Designing a nanobody against a rubredoxin-like protein

The target is a rubredoxin-like domain-containing protein from Bacteroidota.

Target sequence: MVTPHYTEEYYCTKCKESKNRFDVDKTWICPVCGSYVHIRIITEDKDQACIRILPKDLKPDDYILMNRNDQYRQIFAVKELDDKIQLNVEKYGSWRIPKNMYVLKLIGGWYIKKAGGKL

Starting nanobody, numbered sequentially along the chain: QVQLVESGGGLVQPGGSLRLSCAASGFTLKFFNMYWVRQAPGKGPEWLSHMGFLSGSTKYTDSVKGRFTISRDNAKNTLYLQMNSLKPDDTAVYYCVAQGNFDEGTLYWGQGTQVTVSS

All structures and binding outcomes here are predictions made by computer, not measurements.

Problem. The starting nanobody, the first parent, has no reliable pose to read contacts from. What happens when its CDR3 changes glycine 100 to aspartate and phenylalanine 102 to isoleucine?

Solution. The pair is predicted to be advantageous, and this candidate becomes the parent. Asp100 rests against target Ile112, while Ile102 meets target Thr13, His38, Trp110 and Tyr111. A less flexible loop or a better nonpolar fit could be responsible.

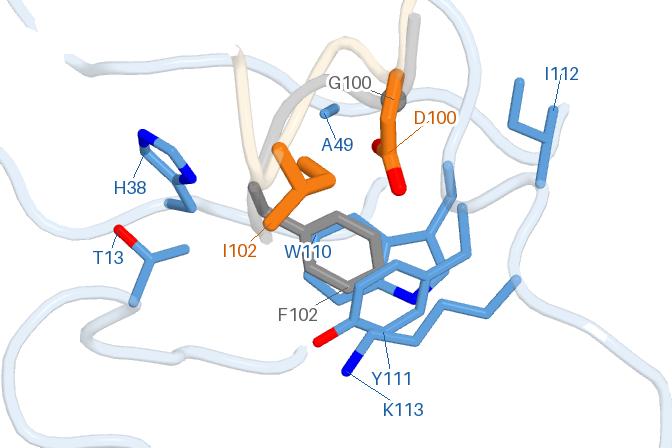
Glycine 100 to aspartate and phenylalanine 102 to isoleucine near target Trp110, Tyr111 and Ile112, with old side chains gray, new ones orange and target residues blue. The close-ups each come from a single predicted structure, whose polar contacts are dashed; the text follows the consensus of the predictions, so the two can differ.

Problem. In CDR1, Phe31 touches target Gln48, Tyr72 and Leu106 and forms a backbone hydrogen bond with Gly109. In CDR2, Phe53 touches target Leu106 and Ile107. How do phenylalanine 31 to serine and phenylalanine 53 to tyrosine fare?

Solution. A much weaker binder is expected, so the parent stays. No dependable pose remains, perhaps because serine cannot cover the surface the ring did.

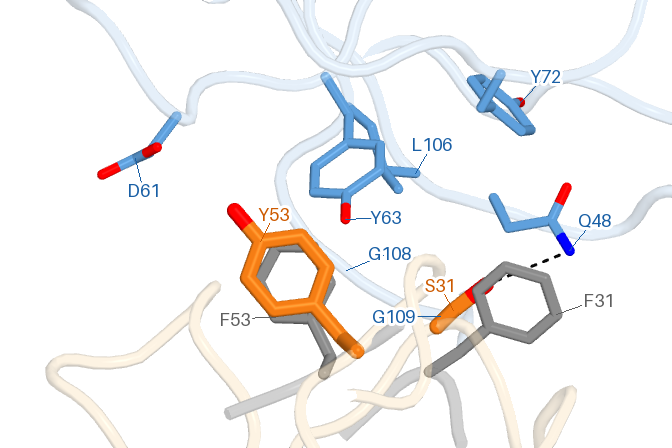
Phenylalanine 31 to serine and phenylalanine 53 to tyrosine, with target Gln48, Tyr72 and Leu106.

Problem. The backbone of Ser55 in CDR2 hydrogen-bonds to target Tyr63. Tyr108 in CDR3 lies against target Ile112 and Lys113, hydrogen-bonding to the Ile112 backbone. What follows from serine 55 to leucine and tyrosine 108 to phenylalanine?

Solution. The replacements are predicted to be damaging and are dropped. The pose becomes uncertain. Each removes a hydroxyl, and the one on Tyr108 may help anchor the loop.

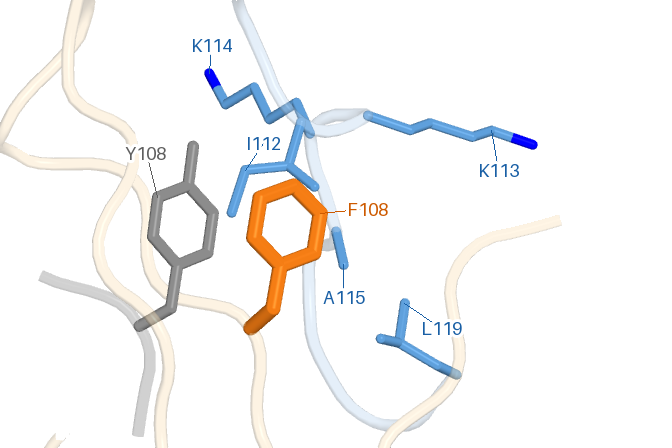
Tyrosine 108 to phenylalanine, with target Ile112 and Lys113.

Problem. Phe32 in CDR1 sits against target Gly109 and Ile112. What if phenylalanine 32 to leucine accompanies serine 55 to arginine, beside target Tyr63?

Solution. This candidate is expected to bind far more weakly and is discarded. It has no settled pose. Leucine may fit less well than a flat ring, or arginine may crowd its site.

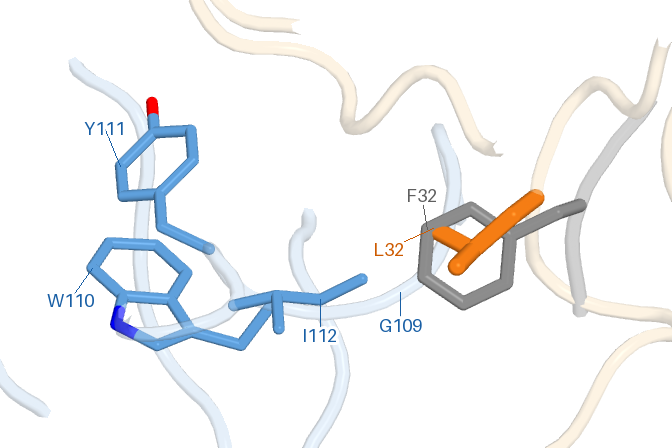
Phenylalanine 32 to leucine, with target Gly109 and Ile112.

Problem. Leu54 in CDR2 contacts target Tyr63 and Leu106, and Ile102 contacts target Thr13, His38, Trp110 and Tyr111. What comes of leucine 54 to isoleucine and isoleucine 102 to proline?

Solution. Severe damage is predicted, and the parent stands. The candidate cannot be placed reliably. Both new residues restrict the backbone, which could distort their loops.

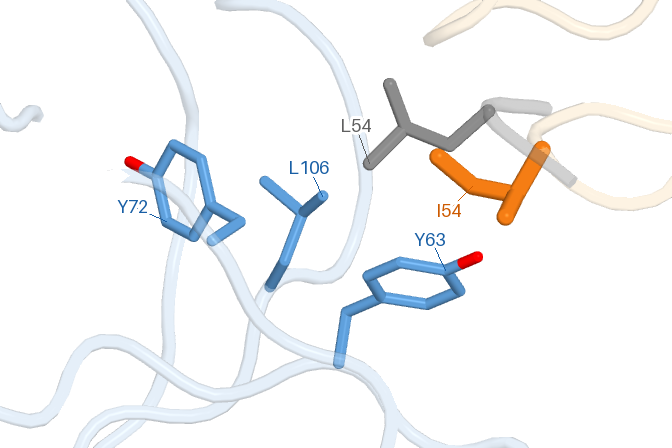
Leucine 54 to isoleucine, with target Tyr63, Tyr72 and Leu106.

Problem. With Leu54 against target Tyr63 and Leu106, and Tyr108 against target Ile112 and Lys113, what do leucine 54 to histidine and tyrosine 108 to alanine do?

Solution. They are expected to weaken binding and are left behind. The pose is again doubtful. Histidine brings polarity to a nonpolar contact and alanine removes both ring and hydroxyl, so either could be costly.

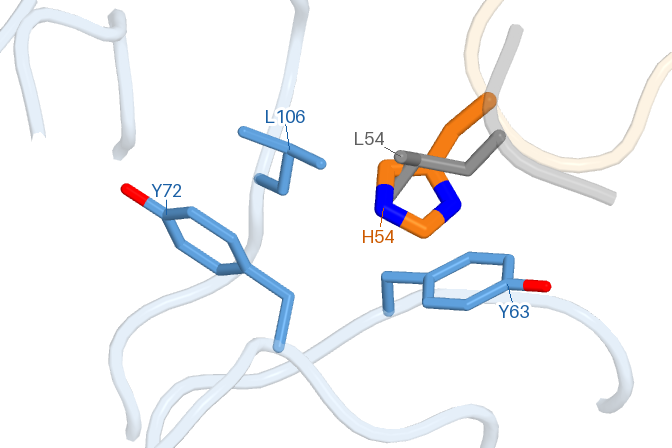
Leucine 54 to histidine, with target Tyr63 and Leu106.

Problem. Phe27 in CDR1 touches target Ile112. Asn101 in CDR3 touches target Gly108 and hydrogen-bonds to the Gly109 backbone. What is the effect of phenylalanine 27 to leucine and asparagine 101 to threonine?

Solution. Both are predicted to be tolerated, with no clear gain, so the parent remains. Leu27 still reaches target Ile112, and Thr101 keeps the hydrogen bond while lying along target Ile107, Gly108 and Gly109. Preserved contacts probably explain the even result.

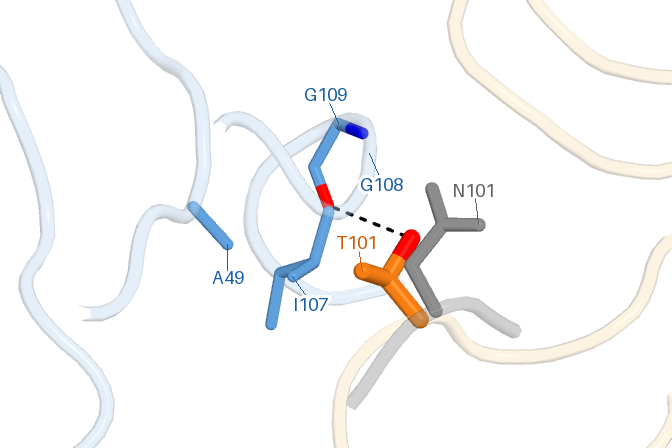
Asparagine 101 to threonine, with target Ile107, Gly108 and Gly109.

Problem. Phe53 rests on target Leu106 and Ile107. In CDR3, Gln99 grazes target Ile112 and Asp100 presses against it. What about phenylalanine 53 to proline, glutamine 99 to arginine and aspartate 100 to glycine?

Solution. The set is predicted to be damaging and is not kept. No trustworthy pose emerges. Proline may reshape CDR2, and glycine may loosen CDR3.

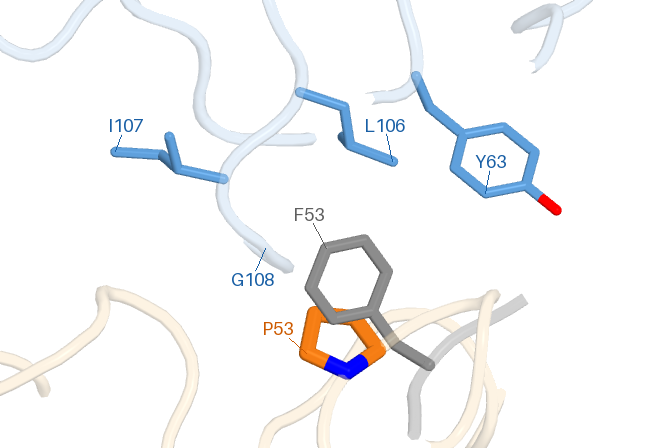
Phenylalanine 53 to proline, with target Leu106 and Ile107.

Problem. Phe31 lies among target Gln48, Tyr72 and Leu106, and Ile102 beside target Trp110 and Tyr111. How does the nanobody respond to phenylalanine 31 to arginine and isoleucine 102 to asparagine?

Solution. Predicted binding falls sharply, leaving the parent in place. The pose is lost, plausibly because charged or polar groups now occupy sites suited to nonpolar ones.

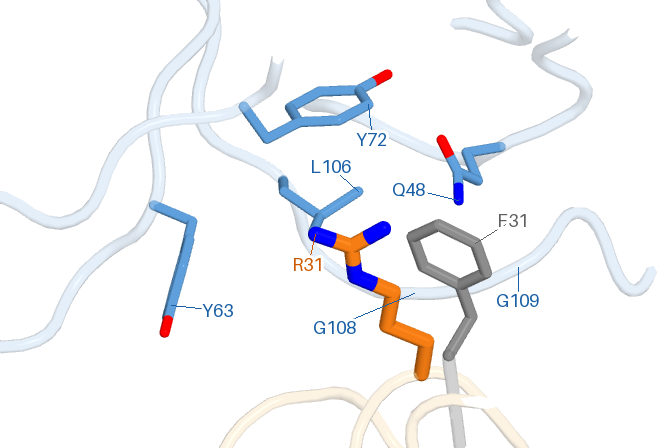
Phenylalanine 31 to arginine, with target Gln48, Tyr72 and Leu106.

Problem. Phe53 contacts target Leu106 and Ile107, while Ile102 spans target Thr13, His38, Trp110 and Tyr111. What results from phenylalanine 53 to isoleucine and isoleucine 102 to valine?

Solution. A stronger binder is expected, and it becomes the parent. Ile53 only brushes target Tyr63, Leu106 and Ile107, and Val102 retains just Tyr111. These sparser contacts do not explain the gain.

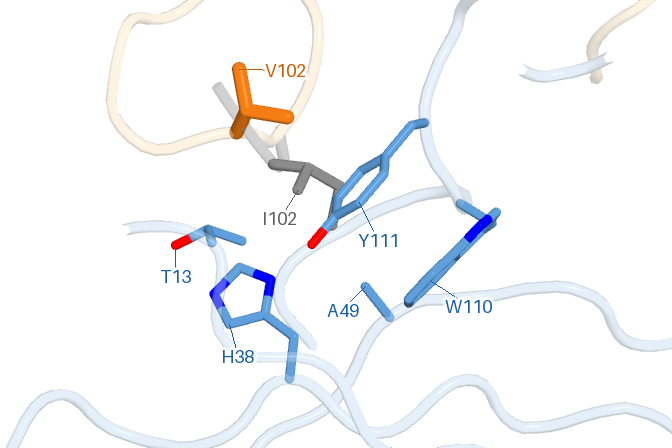
Isoleucine 102 to valine, with target Thr13, His38, Trp110 and Tyr111.

Problem. Phe27 leans on target Ile112, and Asp103 in CDR3 hydrogen-bonds to target Thr13. What happens with phenylalanine 27 to tryptophan and aspartate 103 to asparagine?

Solution. This pair is predicted to be damaging, and the parent is retained. Trp27 still touches target Ile112, but Asn103 has no lasting contact. The lost hydrogen bond or negative charge may matter, though tryptophan's bulk could too.

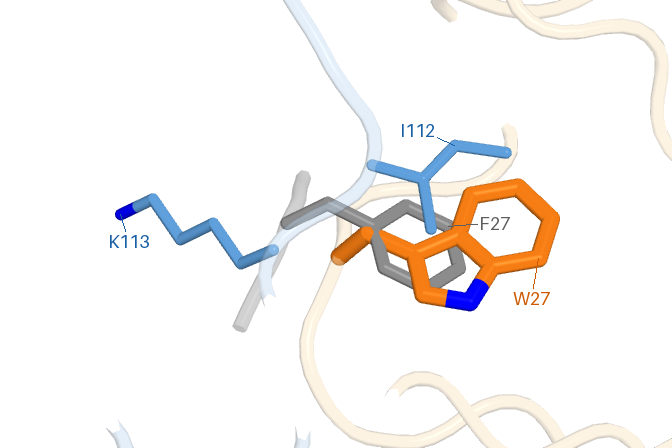
Phenylalanine 27 to tryptophan, with target Ile112 and Lys113.

Problem. Phe27 touches target Ile112, which Ala98 in CDR3 skims. Phe31 meets target Gln48, Tyr72, Leu106 and Gly109. How do phenylalanine 27 to methionine, phenylalanine 31 to threonine and alanine 98 to methionine fare?

Solution. The candidate is expected to be a far weaker binder and is set aside. Its placement is unreliable. Losing the Phe31 ring is again a suspect, although the methionines may contribute.

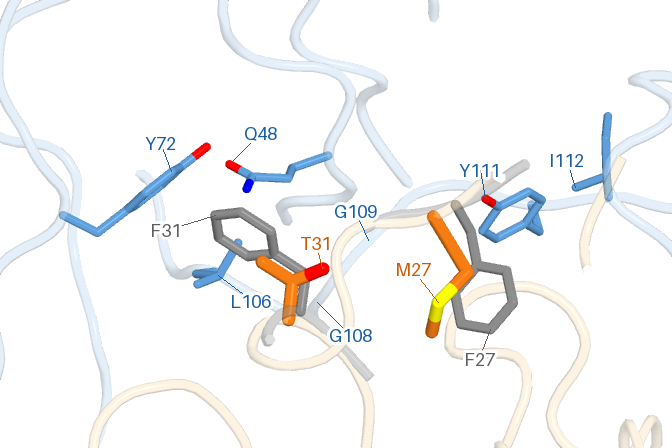
Phenylalanine 31 to threonine and phenylalanine 27 to methionine, with target Tyr72, Leu106 and Ile112.

Problem. Phe27 contacts target Ile112, Leu54 contacts target Tyr63 and Leu106, and Asn101 hydrogen-bonds to target Gly109. What follows from phenylalanine 27 to isoleucine, leucine 54 to methionine and asparagine 101 to proline?

Solution. They are predicted to be tolerated, and the parent is unchanged. Met54 keeps both partners, and Pro101 lines target Ile107 to Gly109 without the hydrogen bond. The pose shifts: the nanobody's Phe32, Asp100 and Tyr108 leave target Ile112, while its Val2, Tyr108 and, faintly, Ile27 meet target Tyr111. Gains may offset losses.

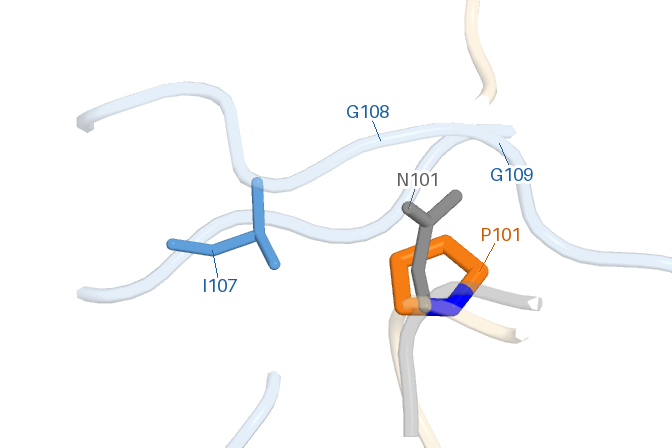
Asparagine 101 to proline, with target Ile107, Gly108 and Gly109.

Problem. Phe31 sits against target Gln48, Tyr72, Leu106 and Gly109, while Ile53 lightly touches target Tyr63, Leu106 and Ile107. What do phenylalanine 31 to serine and isoleucine 53 to valine do?

Solution. They are predicted to be highly damaging and are dropped. No convincing pose survives. Serine fares badly with a different companion this time, strengthening the inference that Phe31 is an anchor.

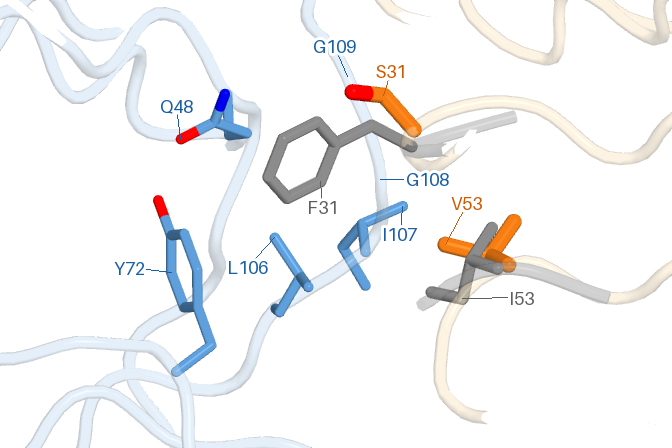
Phenylalanine 31 to serine and isoleucine 53 to valine, overlaid on the parent's pose beside target Tyr72, Leu106 and Ile107.

Problem. Phe32 lies against target Gly109 and Ile112, and Val102 against target Tyr111. What comes of phenylalanine 32 to tyrosine and valine 102 to isoleucine?

Solution. The combination is predicted to be advantageous and becomes the parent. Tyr32 keeps the ring's contacts and adds a hydrogen bond to the target's Trp110 backbone. Ile102 reaches target Tyr11 and Thr13 as well as Tyr111. Either addition could help.

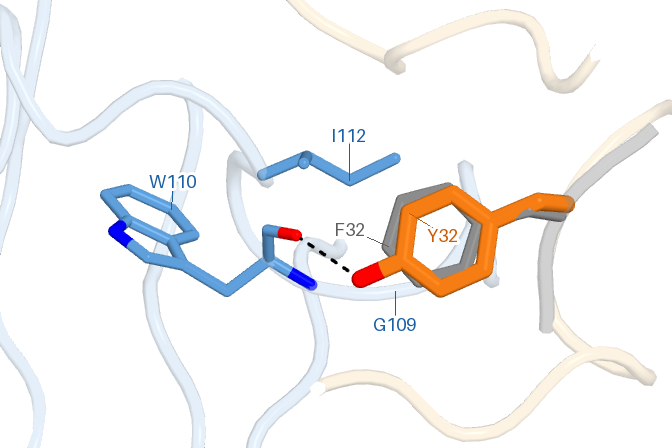
Phenylalanine 32 to tyrosine, with target Gly109, Trp110 and Ile112.

Problem. Leu54 touches target Tyr63, Tyr72 and Leu106, Asn101 hydrogen-bonds to target Gly109, and Tyr108 contacts target Ile112 and Lys113, hydrogen-bonding to the latter's backbone. What about leucine 54 to methionine, asparagine 101 to leucine and tyrosine 108 to aspartate?

Solution. Weaker binding is expected, so the parent stays. Leu101 trades its hydrogen bond for target Ile107 and Tyr111, and Ile53 gains target Leu106. However, Met54 loses target Tyr72, and Asp108 merely grazes target Lys114. Removing Tyr108 is the likeliest cost.

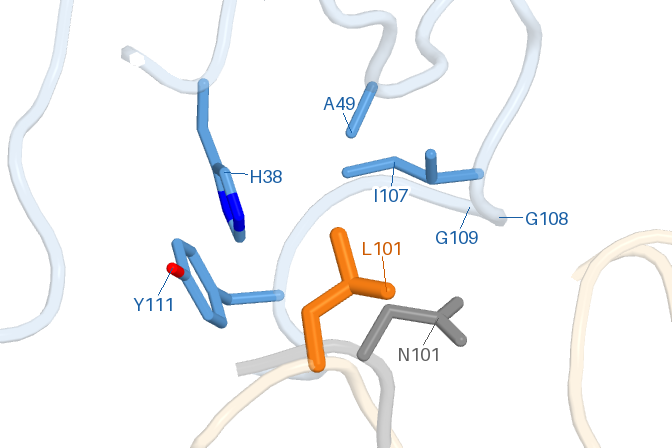
Asparagine 101 to leucine, with target Ile107, Gly109 and Tyr111.

Problem. Thr28 in CDR1 and Gln99 make no persistent contact, while Asn101 touches target Gly108 and hydrogen-bonds to Gly109. What results from threonine 28 to isoleucine, glutamine 99 to arginine and asparagine 101 to valine?

Solution. This candidate is expected to be a stronger binder, and all its replacements carry forward. Val101 gives up the hydrogen bond and nestles against target His38, Ile107 and Tyr111. Ile53 gains target Leu106, and Ser55 and the Asp103 backbone add hydrogen bonds to target Tyr63 and Thr13, respectively. Valine's compact fit is a plausible cause, though Ile28 and Arg99, still without steady contacts, could act indirectly.

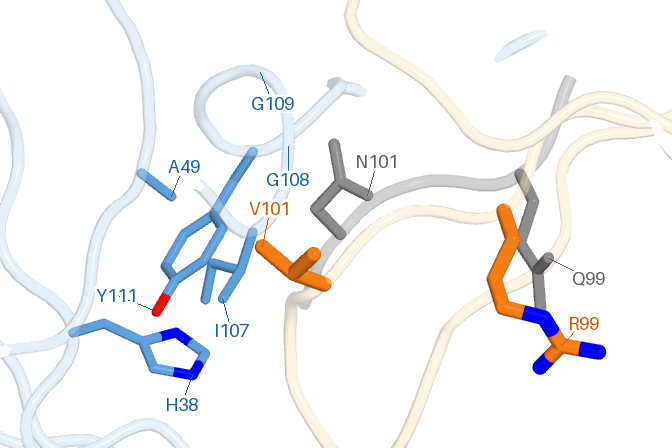
Asparagine 101 to valine and glutamine 99 to arginine, with target His38, Ile107 and Tyr111.

Problem. Tyr32 and Tyr108 both rest on target Ile112 and hydrogen-bond to the target's backbone, at Trp110 and Ile112 respectively. What is the effect of tyrosine 32 to lysine and tyrosine 108 to lysine?

Solution. The change is predicted to be severely damaging and is not adopted. The pose becomes unreliable. Both rings are gone, and target Lys113 and Lys114 may repel the added positive charge.

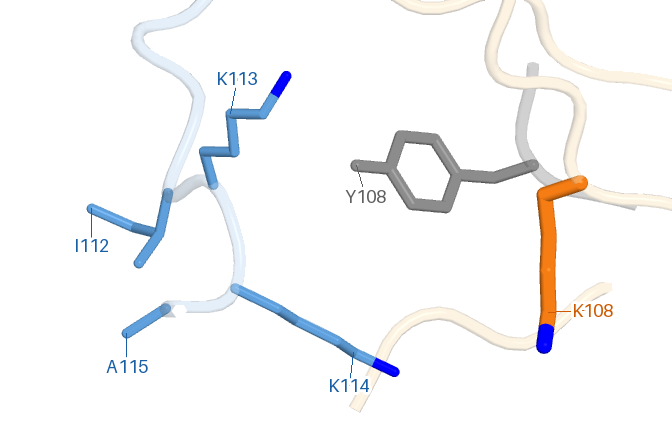
Tyrosine 108 to lysine, with target Ile112, Lys113 and Lys114.

Problem. Asp100 touches target Tyr111 and Ile112 and hydrogen-bonds to the Ile112 backbone, while Ile102 touches target Tyr111. What happens with aspartate 100 to serine and isoleucine 102 to valine?

Solution. A much weaker binder is expected, and the parent holds. Ser100 bonds instead to the target's Gly109 and Trp110 backbone. Val102 spreads over target Thr13, His38, Trp110 and Tyr111, with a backbone hydrogen bond to Tyr111, and Val2 gains target Lys113. Meanwhile, Val101 loses target His38 and Tyr111, and Ser55 loses a hydrogen bond to Tyr63. Since valine 102 appeared in an earlier improvement, losing Asp100 is the likelier cause.

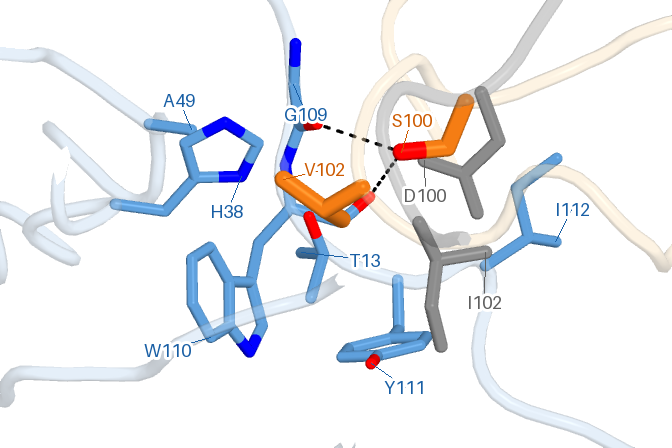
Aspartate 100 to serine and isoleucine 102 to valine, with target Gly109, Trp110, Tyr111 and Ile112.

The best design overall carries Ile28, Tyr32, Ile53, Arg99, Asp100, Val101 and Ile102. It is predicted to bind far better than the start, with moderate confidence in its interface.

Final nanobody: QVQLVESGGGLVQPGGSLRLSCAASGFILKFYNMYWVRQAPGKGPEWLSHMGILSGSTKYTDSVKGRFTISRDNAKNTLYLQMNSLKPDDTAVYYCVARDVIDEGTLYWGQGTQVTVSS

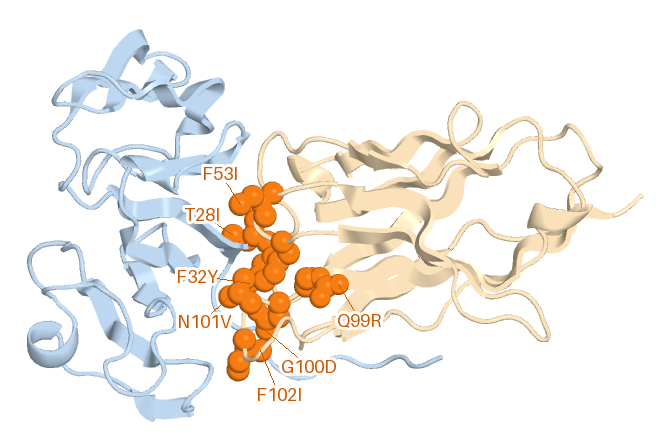
The final complex, with the target pale blue, the nanobody pale orange and side chains that differ from the start as orange spheres.

The predictions favor a nanobody that grips the target from Leu106 to Ile112, although replacements always came in groups, so individual roles are inferred. They favor phenylalanine at nanobody position 31, against target Gln48, Tyr72 and Leu106, and tyrosines at 32 and 108, whose rings flank target Ile112 while hydrogen-bonding to the target's backbone. In CDR2, they favor isoleucine 53 and leucine 54 near target Leu106, with serine 55 bonding to target Tyr63.

In CDR3, the favored pattern is aspartate 100 bonding to the target's Ile112 backbone, compact nonpolar residues at 101 and 102 around target Tyr111, and aspartate 103, which forms a salt bridge with target Lys16 in the final model. Position 27 appears to accept leucine or isoleucine as well as phenylalanine. The predictions argue against removing the rings at 31, 32 or 108, giving up either aspartate, enlarging serine 55, or placing proline at 53 or 102.